The DUF2087 domain-containing protein from Levilactobacillus presents a chemically mixed site, in which a loop and the adjoining helix place long, mostly basic side chains among a few aliphatic ones. Charged and polar groups are well solvated by water, so the problem for any binder is to repay the cost of covering them.

The target sequence is: MTQNAPLHLERLPRKQKRLQRVLEQIVTTIPTDHRLTEAEINAYLQPIYADYALLRRSLIDWHYLDRTPDGTAYWRVTTERNV

The starting design, a 94-residue minibinder, is: QKMNISVDEAADEILRLADIAKKMKSPTSALIAYNSAYRFLKKNGVDLEDDDAVDDVLDFVFDNVIAGKDLKSKKTRKKLEKLLKKVEKVLEAQ

Co-folded model of the target and the binder:
Amino acid sequence: MTQNAPLHLERLPRKQKRLQRVLEQIVTTIPTDHRLTEAEINAYLQPIYADYALLRRSLIDWHYLDRTPDGTAYWRVTTERNV
Amino acid sequence: QKMNISVDEAADEILRLADIAKKMKSPTSALIAYNSAYRFLKKNGVDLEDDDAVDDVLDFVFDNVIAGKDLKSKKTRKKLEKLLKKVEKVLEAQ
Repeated sequence: MTQNAPLHLERLPRKQKRLQRVLEQIVTTIPTDHRLTEAEINAYLQPIYADYALLRRSLIDWHYLDRTPDGTAYWRVTTERNV
Repeated sequence: QKMNISVDEAADEILRLADIAKKMKSPTSALIAYNSAYRFLKKNGVDLEDDDAVDDVLDFVFDNVIAGKDLKSKKTRKKLEKLLKKVEKVLEAQ
């Protein structure tokens, strides 16, 4: 696997189905083998899009990413349920 | 207003960029192709905000890369040319 390429998006798709597919692609750059802090999630998202908080919230809203209610831990949602 | 290149030339370059992205076999290949096509269009005079015709080109590129389609096929090129002609018409109407 190559290191993350310096991908920087200037815009996100406006249509919901396309946005969902873009988010699906973005979430694959986040590790699945452990839980992450918000700072670690932000570090993965910052190079991709200027409003990385929007990306993070969108990933949660579309159920690609989940978090504790207090925001202390984040993890990718897989095809198997994570608890 | 008009594109700085022909539809034929634009289709060639967008498909070339998409094929390069596809061959990287990166988790973000389709997104790279999408972004590359967008930057290419802007560079060549297509600076249309929130335009459906531009979105259709970008979505076509994204969908073809994510589906693993042969980007060198004449069918794919012809479809992209039709979408680019719509962008050209929108730009001329500005």

All structures here are modelled, and every effect on binding is a prediction rather than a measurement. Each trial applies script-chosen changes to the current lead, the best design up to that point. The first lead is the starting design, which has no reliable placement on the target.

## Trial 1: Lys42Glu

Lys42Glu on the binder leaves predicted binding about level with the starting design. The change reverses a charge in the binder's second helix, but neither version docks convincingly, so there are no contacts to compare. It is not retained.

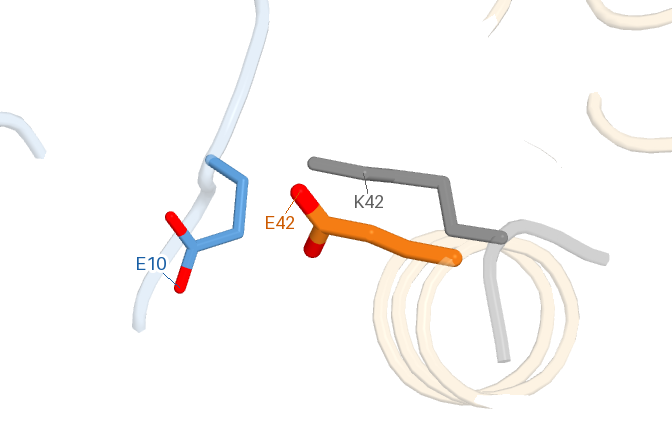
Binder change Lys42Glu is shown with target Glu10, with the old side chain in gray, the new one in orange and the target in blue. Dashes in these pictures mark polar contacts in a single prediction; the description keeps to bonds found in a majority of the models.

## Trial 2: Ala30Arg

Relative to the current lead, Ala30Arg is predicted to bind about the same. A long cationic side chain replaces a methyl group early in the second helix, and the binder still finds no settled position. The starting design remains the lead.

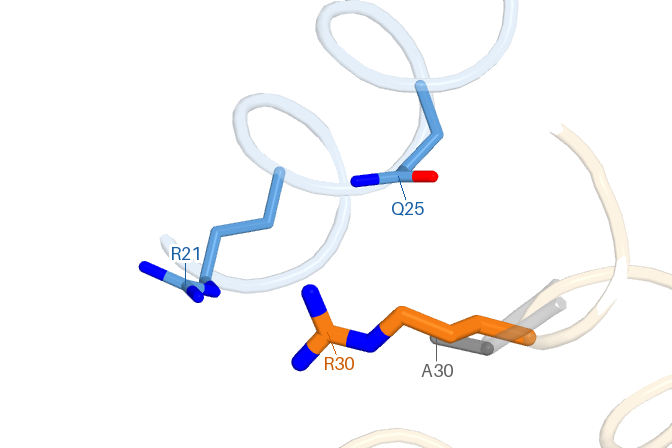
Binder change Ala30Arg is shown with target Arg21 and Gln25.

## Trial 3: Thr28Ile + Tyr38Asp + Asp63Glu

Thr28Ile + Tyr38Asp + Asp63Glu pushes predicted binding upward, and a defined complex emerges. Binder Ile28, in a loop, rests against target Gln25. Binder Asp38, in the second helix, lies against target Glu10 and Arg11 and forms a salt bridge with the latter, while Glu63, in the binder's third helix, pairs with target Arg21.

Well-placed carboxylates plausibly help to orient the binder on this arginine-rich surface, although no single change can be credited. All three are carried forward.

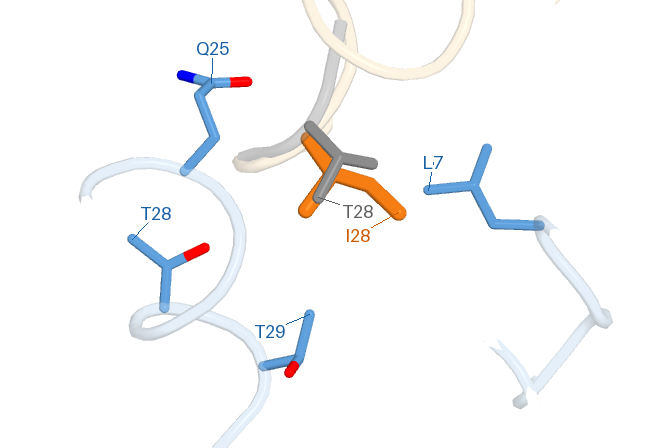
Binder change Thr28Ile is shown with target Leu7, Gln25, Thr28 and Thr29.

## Trial 4: Pro27Asn + Asn35Tyr + Asp51Glu

Pro27Asn + Asn35Tyr + Asp51Glu is expected to make the binder hold the target less tightly, and its placement becomes uncertain. In the lead, Asn35 of the binder's second helix hydrogen-bonds to the backbone of target Leu7, His8 and Glu10 and sits against Leu9. In the binder's loops, the Pro27 backbone accepts a hydrogen bond from target Gln25, and Asp51 only grazes target Arg14.

A phenol is unlikely to reproduce the bonding of a compact amide, but removing proline may also loosen its loop. The set is discarded.

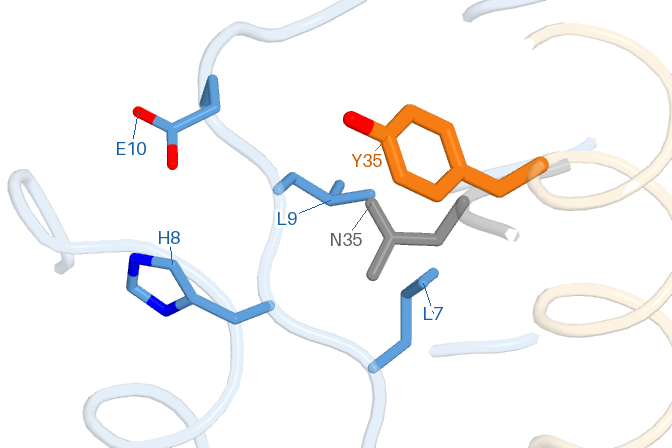
Binder change Asn35Tyr is shown with target Leu7, His8, Leu9 and Glu10.

## Trial 5: Leu31Tyr + Asn35Gln + Asp51Glu

The variant Leu31Tyr + Asn35Gln + Asp51Glu shows a loss of predicted affinity and no dependable binding mode. In the lead, Leu31 of the binder's second helix nestles among target Leu7, Leu9, Val22, Gln25 and Ile26, with a hydrogen bond from its backbone to Gln25. Tyrosine adds bulk there, while the other changes each lengthen a side chain by one methylene. Their effects cannot be separated, and none is kept.

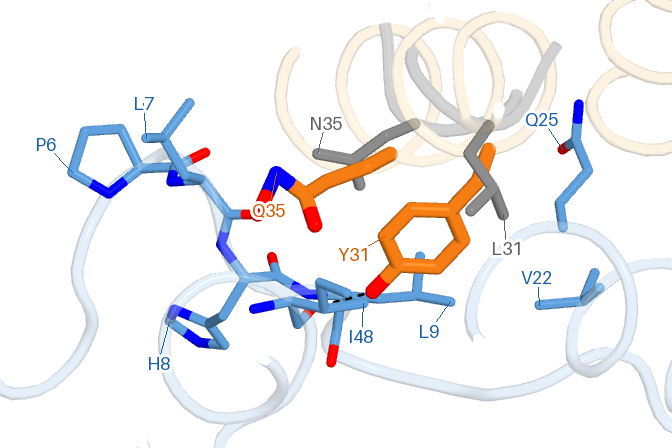
Binder changes Leu31Tyr and Asn35Gln are shown with target residues including Leu7, His8, Leu9, Val22 and Gln25.

## Trial 6: Leu31Tyr

Carrying Leu31Tyr alone, the binder is predicted to attach less firmly. This change is enough by itself to unsettle the complex. The largely aliphatic patch where the target's loop meets its helix appears to accommodate leucine better than a longer, rigid ring with a polar tip. Binder Leu31 stays.

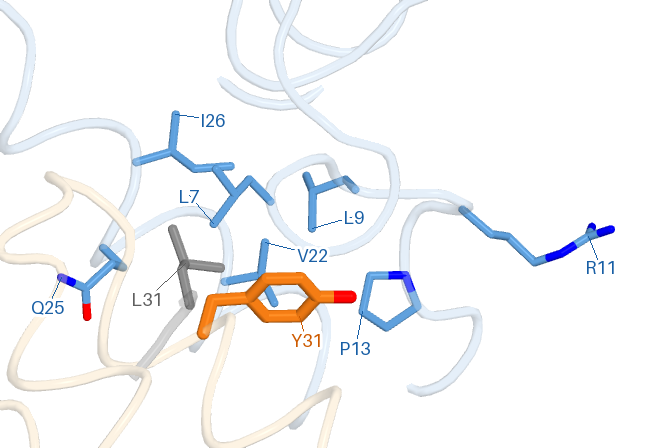
Binder change Leu31Tyr is shown with target residues including Leu7, Leu9, Val22, Gln25 and Ile26.

## Trial 7: Phe62Trp

Phe62Trp on the binder lowers predicted binding against the current lead. Phe62, in the binder's third helix, lies across target Arg21, Val22 and Gln25, whereas the tryptophan variant cannot be placed with confidence. Both side chains are aromatic, which suggests that the indole is too large for the space between the opposed helices. The change is dropped.

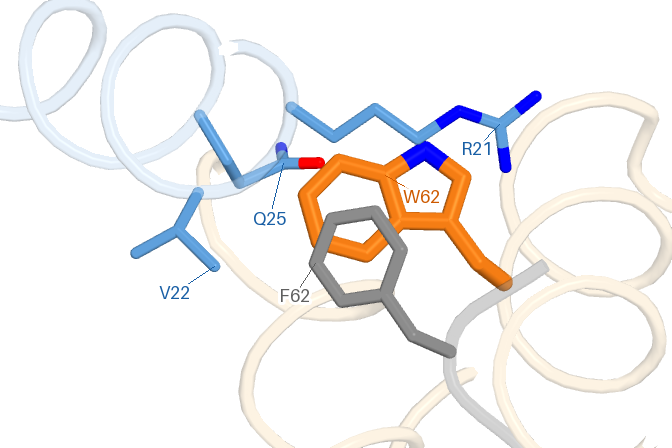
Binder change Phe62Trp is shown with target Arg21, Val22 and Gln25.

## Trial 8: Leu31Ser

Relative to the current lead, Leu31Ser is predicted to bind worse. Serine keeps the contact with target Leu7 and the backbone hydrogen bond to Gln25, and adds another hydrogen bond to that glutamine, but it no longer reaches target Leu9, Val22 or Ile26. Binder Ile28 gains contact with target Leu7, while binder Asn35 loses its bond to that residue and binder Lys42 its salt bridge to target Glu10.

The new polar bond apparently cannot replace the buried hydrocarbon. Together with the tyrosine result, this points to a medium-sized aliphatic residue, and leucine is retained.

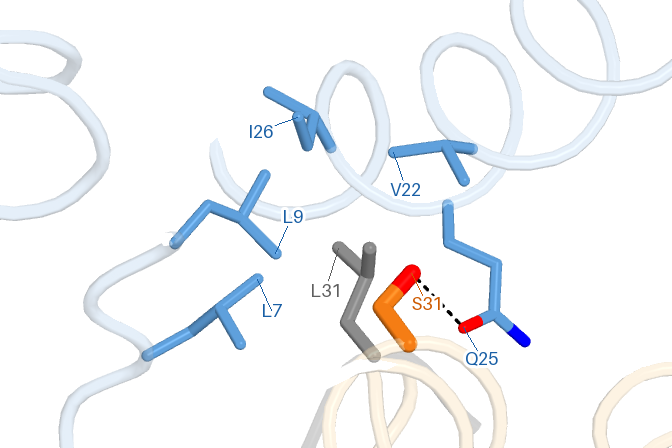
Binder change Leu31Ser is shown with target Leu7, Leu9, Val22, Gln25 and Ile26.

## Trial 9: Arg39Tyr

Arg39Tyr pushes computed binding downward. Arg39, in the binder's second helix, lies along target Glu10, forms a salt bridge with it and hydrogen-bonds to the backbone of target His8. Tyrosine makes no persistent contact. Binder Asn35 also loses its bonds to the backbone of target Leu7 and Glu10, although binder Ile28 now meets Leu7.

The arginine therefore seems both to grip the target loop and to support its neighbour's hold. It remains in the lead.

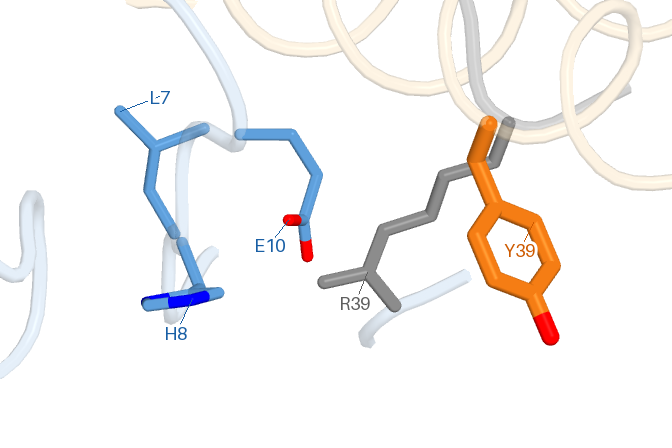
Binder change Arg39Tyr is shown with target Leu7, His8 and Glu10.

## Trial 10: Ala30Tyr

Ala30Tyr makes the binder adhere less tightly in the prediction. Binder Ala30 only brushes target Gln25, yet with tyrosine the complex is no longer well defined, possibly because the ring crowds the interface or the binder's own fold. The neutral result for arginine here came from a design that was already undocked, so it says little about the available room. Alanine is kept.

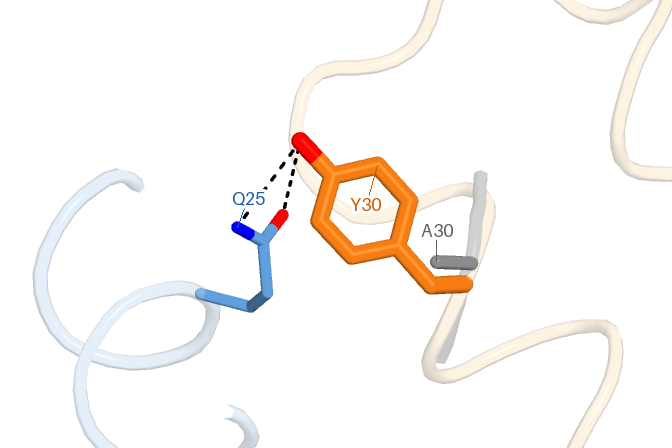
Binder change Ala30Tyr is shown with target Gln25.

## Trial 11: Asp38Glu + Asp52Thr + Asp56Asn

The variant Asp38Glu + Asp52Thr + Asp56Asn loses predicted affinity. Binder Glu38 still touches target Arg11 but gives up the salt bridge and the contact with target Glu10. In the binder's third helix, Thr52 forfeits the ion pair with target Arg14, while residue 56 remains in glancing contact with target Lys15.

Binder Asp55 picks up a salt bridge to target Arg11 and some new packing appears, but binder Asn35 loses its bonds to the backbone of target Leu7 and Glu10. The disrupted polar pairing is a likely cause, though it cannot be assigned to one change. The lead is unchanged.

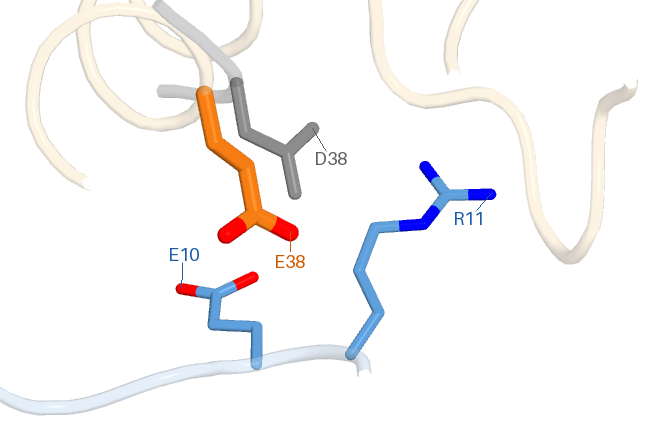
Binder change Asp38Glu is shown with target Glu10 and Arg11.

## Trial 12: Asn35Trp + Asp55Gln + Phe62Gln

Carrying Asn35Trp + Asp55Gln + Phe62Gln, the binder is expected to attach far less firmly, and no credible docking remains. The set removes the amide that bonds to the target loop's backbone, the carboxylate that pairs with target Arg14, and the ring that covers target Arg21, Val22 and Gln25. Simultaneous damage to separate parts of the interface may explain the size of the loss. The variant is rejected.

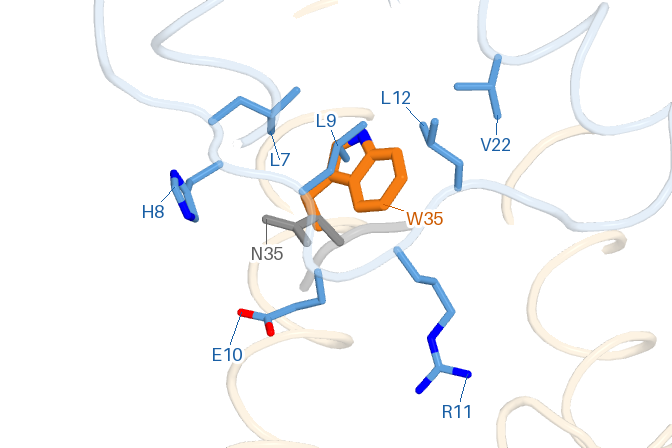
Binder change Asn35Trp, laid onto the earlier design's pose, is shown with target Leu7 through Leu12 and Val22.

## Trial 13: Ser29Leu

Ser29Leu on the binder leaves modelled binding essentially flat. Ser29, at the start of the binder's second helix, has no lasting contact with the target, and leucine merely skims target Gln25. Binder Asn35 and Arg39 gain contacts with target Leu7 without evident benefit. The position appears peripheral, and the change is not adopted.

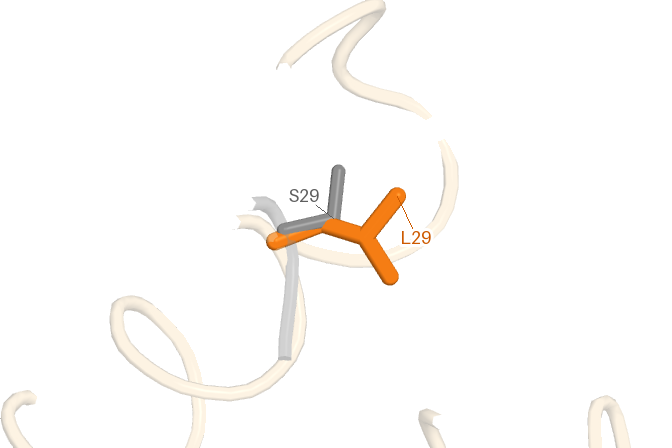
Binder change Ser29Leu is shown with no target residue near enough to be drawn.

## Trial 14: Tyr34Met

Relative to the current lead, Tyr34Met is predicted to bind better. Tyr34, in the binder's second helix, rests on target Pro13, whereas methionine lightly touches target Leu9 and Val22. Binder Arg39 also gains a hydrogen bond to the backbone of target Leu7.

The contacts do not fully explain the gain, since that bond also appeared with Ser29Leu. A flexible, nonpolar chain may simply fit beside the aliphatic patch more easily than a phenol. Met34 is carried forward.

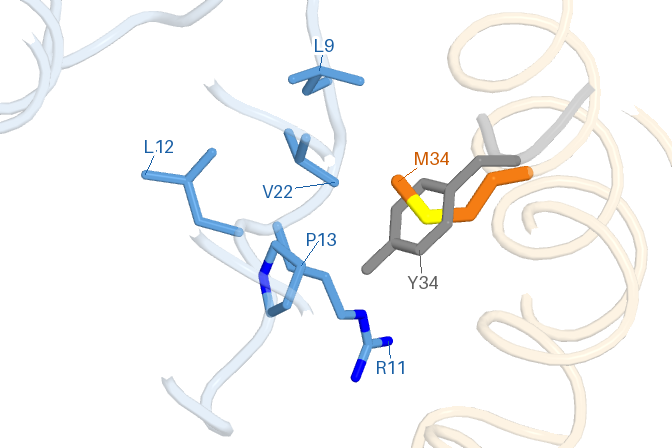
Binder change Tyr34Met is shown with target Leu9, Arg11, Leu12, Pro13 and Val22.

## Trial 15: Ile28Tyr + Arg39Glu + Asp50Asn

Ile28Tyr + Arg39Glu + Asp50Asn drives predicted binding sharply downward, leaving the binder without a clear position. In the lead, binder Ile28 lightly contacts target Leu7, Gln25 and Thr29, and binder Arg39 holds target Glu10 and the nearby backbone. Asp50, in a binder loop, engages target Arg14 through packing, a backbone hydrogen bond and a salt bridge.

Binder Glu39 would face a like charge, and Asn50 cannot form an ion pair. Either could contribute, as could the bulk of Tyr28, and all three are discarded.

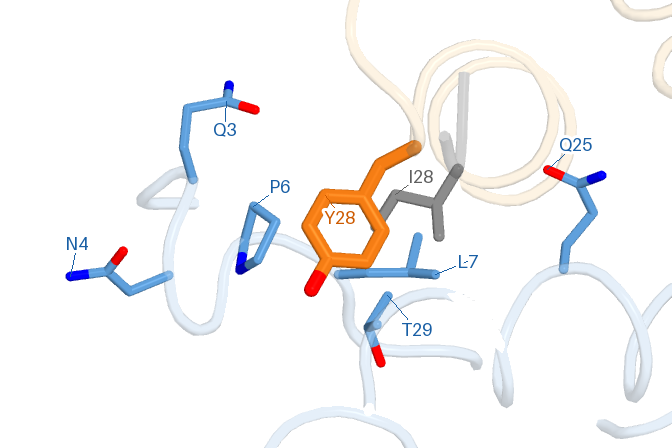
Binder change Ile28Tyr is shown with target residues including Leu7, Gln25 and Thr29.

## Trial 16: Asn35Val

Asn35Val is predicted to loosen the binder's hold. Valine sits against target Leu7 and Leu9, but its side chain cannot hydrogen-bond to the loop backbone. Nearby, binder Ile32 and Arg39 lose contacts with target Leu7, and binder Asp38 no longer lies against target Glu10.

This isolated change supports the inference that the amide matters more than added hydrophobic contact. The earlier sets containing tyrosine, glutamine or tryptophan here are consistent with a preference for asparagine, which is retained.

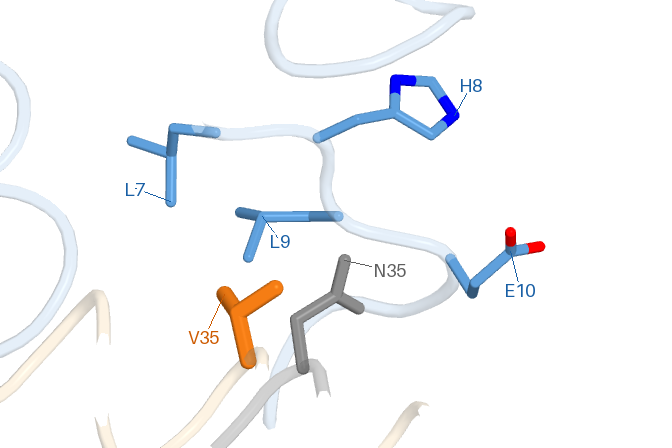
Binder change Asn35Val is shown with target Leu7, His8, Leu9 and Glu10.

## Trial 17: Asp59Phe

The variant Asp59Phe shows a large gain in predicted affinity. Asp59, in the binder's third helix, contacts target Arg18 and forms a salt bridge with it, whereas phenylalanine lies against both target Arg18 and Arg21. Binder Asp55 takes up the pairing with Arg18, and also packs against target Arg14 and hydrogen-bonds to its backbone. Binder Leu31 loses its backbone bond to target Gln25, and binder Ile32 its contact with target Leu7.

Arginine offers an aromatic ring both a hydrocarbon stem and a flat cationic head. The gain plausibly comes from covering such surfaces while a neighbouring acid still balances the charge. Phe59 joins the lead.

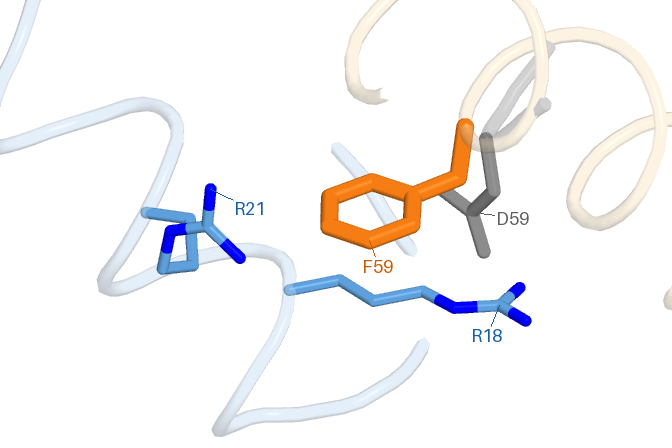
Binder change Asp59Phe is shown with target Arg18 and Arg21.

## Trial 18: Phe62Leu

Carrying Phe62Leu, the binder is expected to attach with about equal firmness. Leucine makes only slight contact with target Arg21 and Val22 and none with Gln25. Binder Ile66 gains packing against target Arg21 and binder Asp50 against target Arg14, while binder Asp55 loses its bond to the Arg14 backbone. Position 62 thus seems to tolerate a smaller hydrophobe better than the larger tryptophan. Without a gain, Phe62 stays.

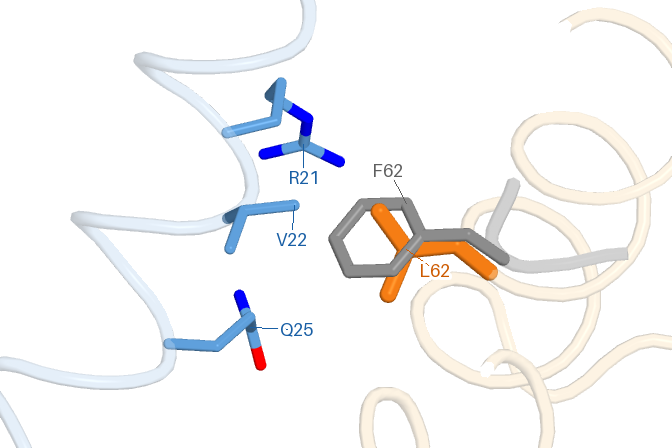
Binder change Phe62Leu is shown with target Arg21, Val22 and Gln25.

## What the target favours

The best design overall comes from trial 17. It carries Thr28Ile + Tyr34Met + Tyr38Asp + Asp59Phe + Asp63Glu and is predicted to bind far better than the starting design.

Its sequence is: QKMNISVDEAADEILRLADIAKKMKSPISALIAMNSADRFLKKNGVDLEDDDAVDDVLFFVFENVIAGKDLKSKKTRKKLEKLLKKVEKVLEAQ

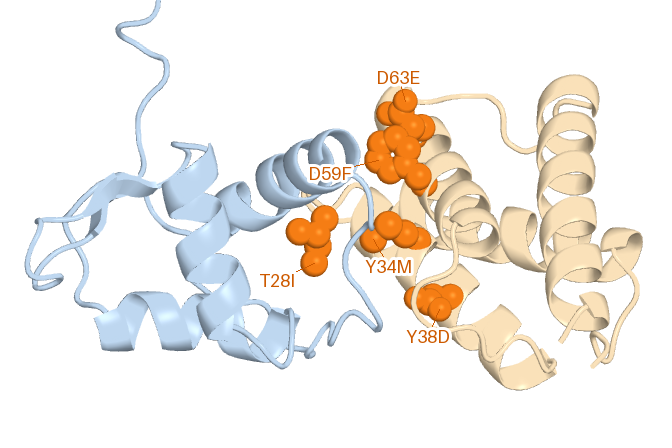
The final complex is shown with the target in pale blue, the binder in pale orange and the side chains that differ from the start as orange spheres.

On the binder's second helix, the predictions favour moderately sized nonpolar residues, Leu31 and Met34, against the patch around target Val22. They also favour a short amide at 35 for the target loop's backbone, an arginine at 39 for that backbone and target Glu10, and an aspartate at 38 opposite target Arg11.

The target's other interface arginines appear best met by acids and hydrophobes together. Binder Asp50 and Asp52 pair with target Arg14, binder Asp55 and Asp56 with target Arg18, and binder Glu63 with target Arg21, although none of these acids, nor Asp38, is tested alone. Phenylalanine at 59 is strongly preferred over aspartate, and either phenylalanine or leucine serves at 62.

The predictions argue against tyrosine at binder positions 30, 31 and 39, tryptophan at 62, a small polar residue at 31, and loss of the amide at 35. Less directly, they disfavour removing the charges that pair with target Glu10 and Arg14.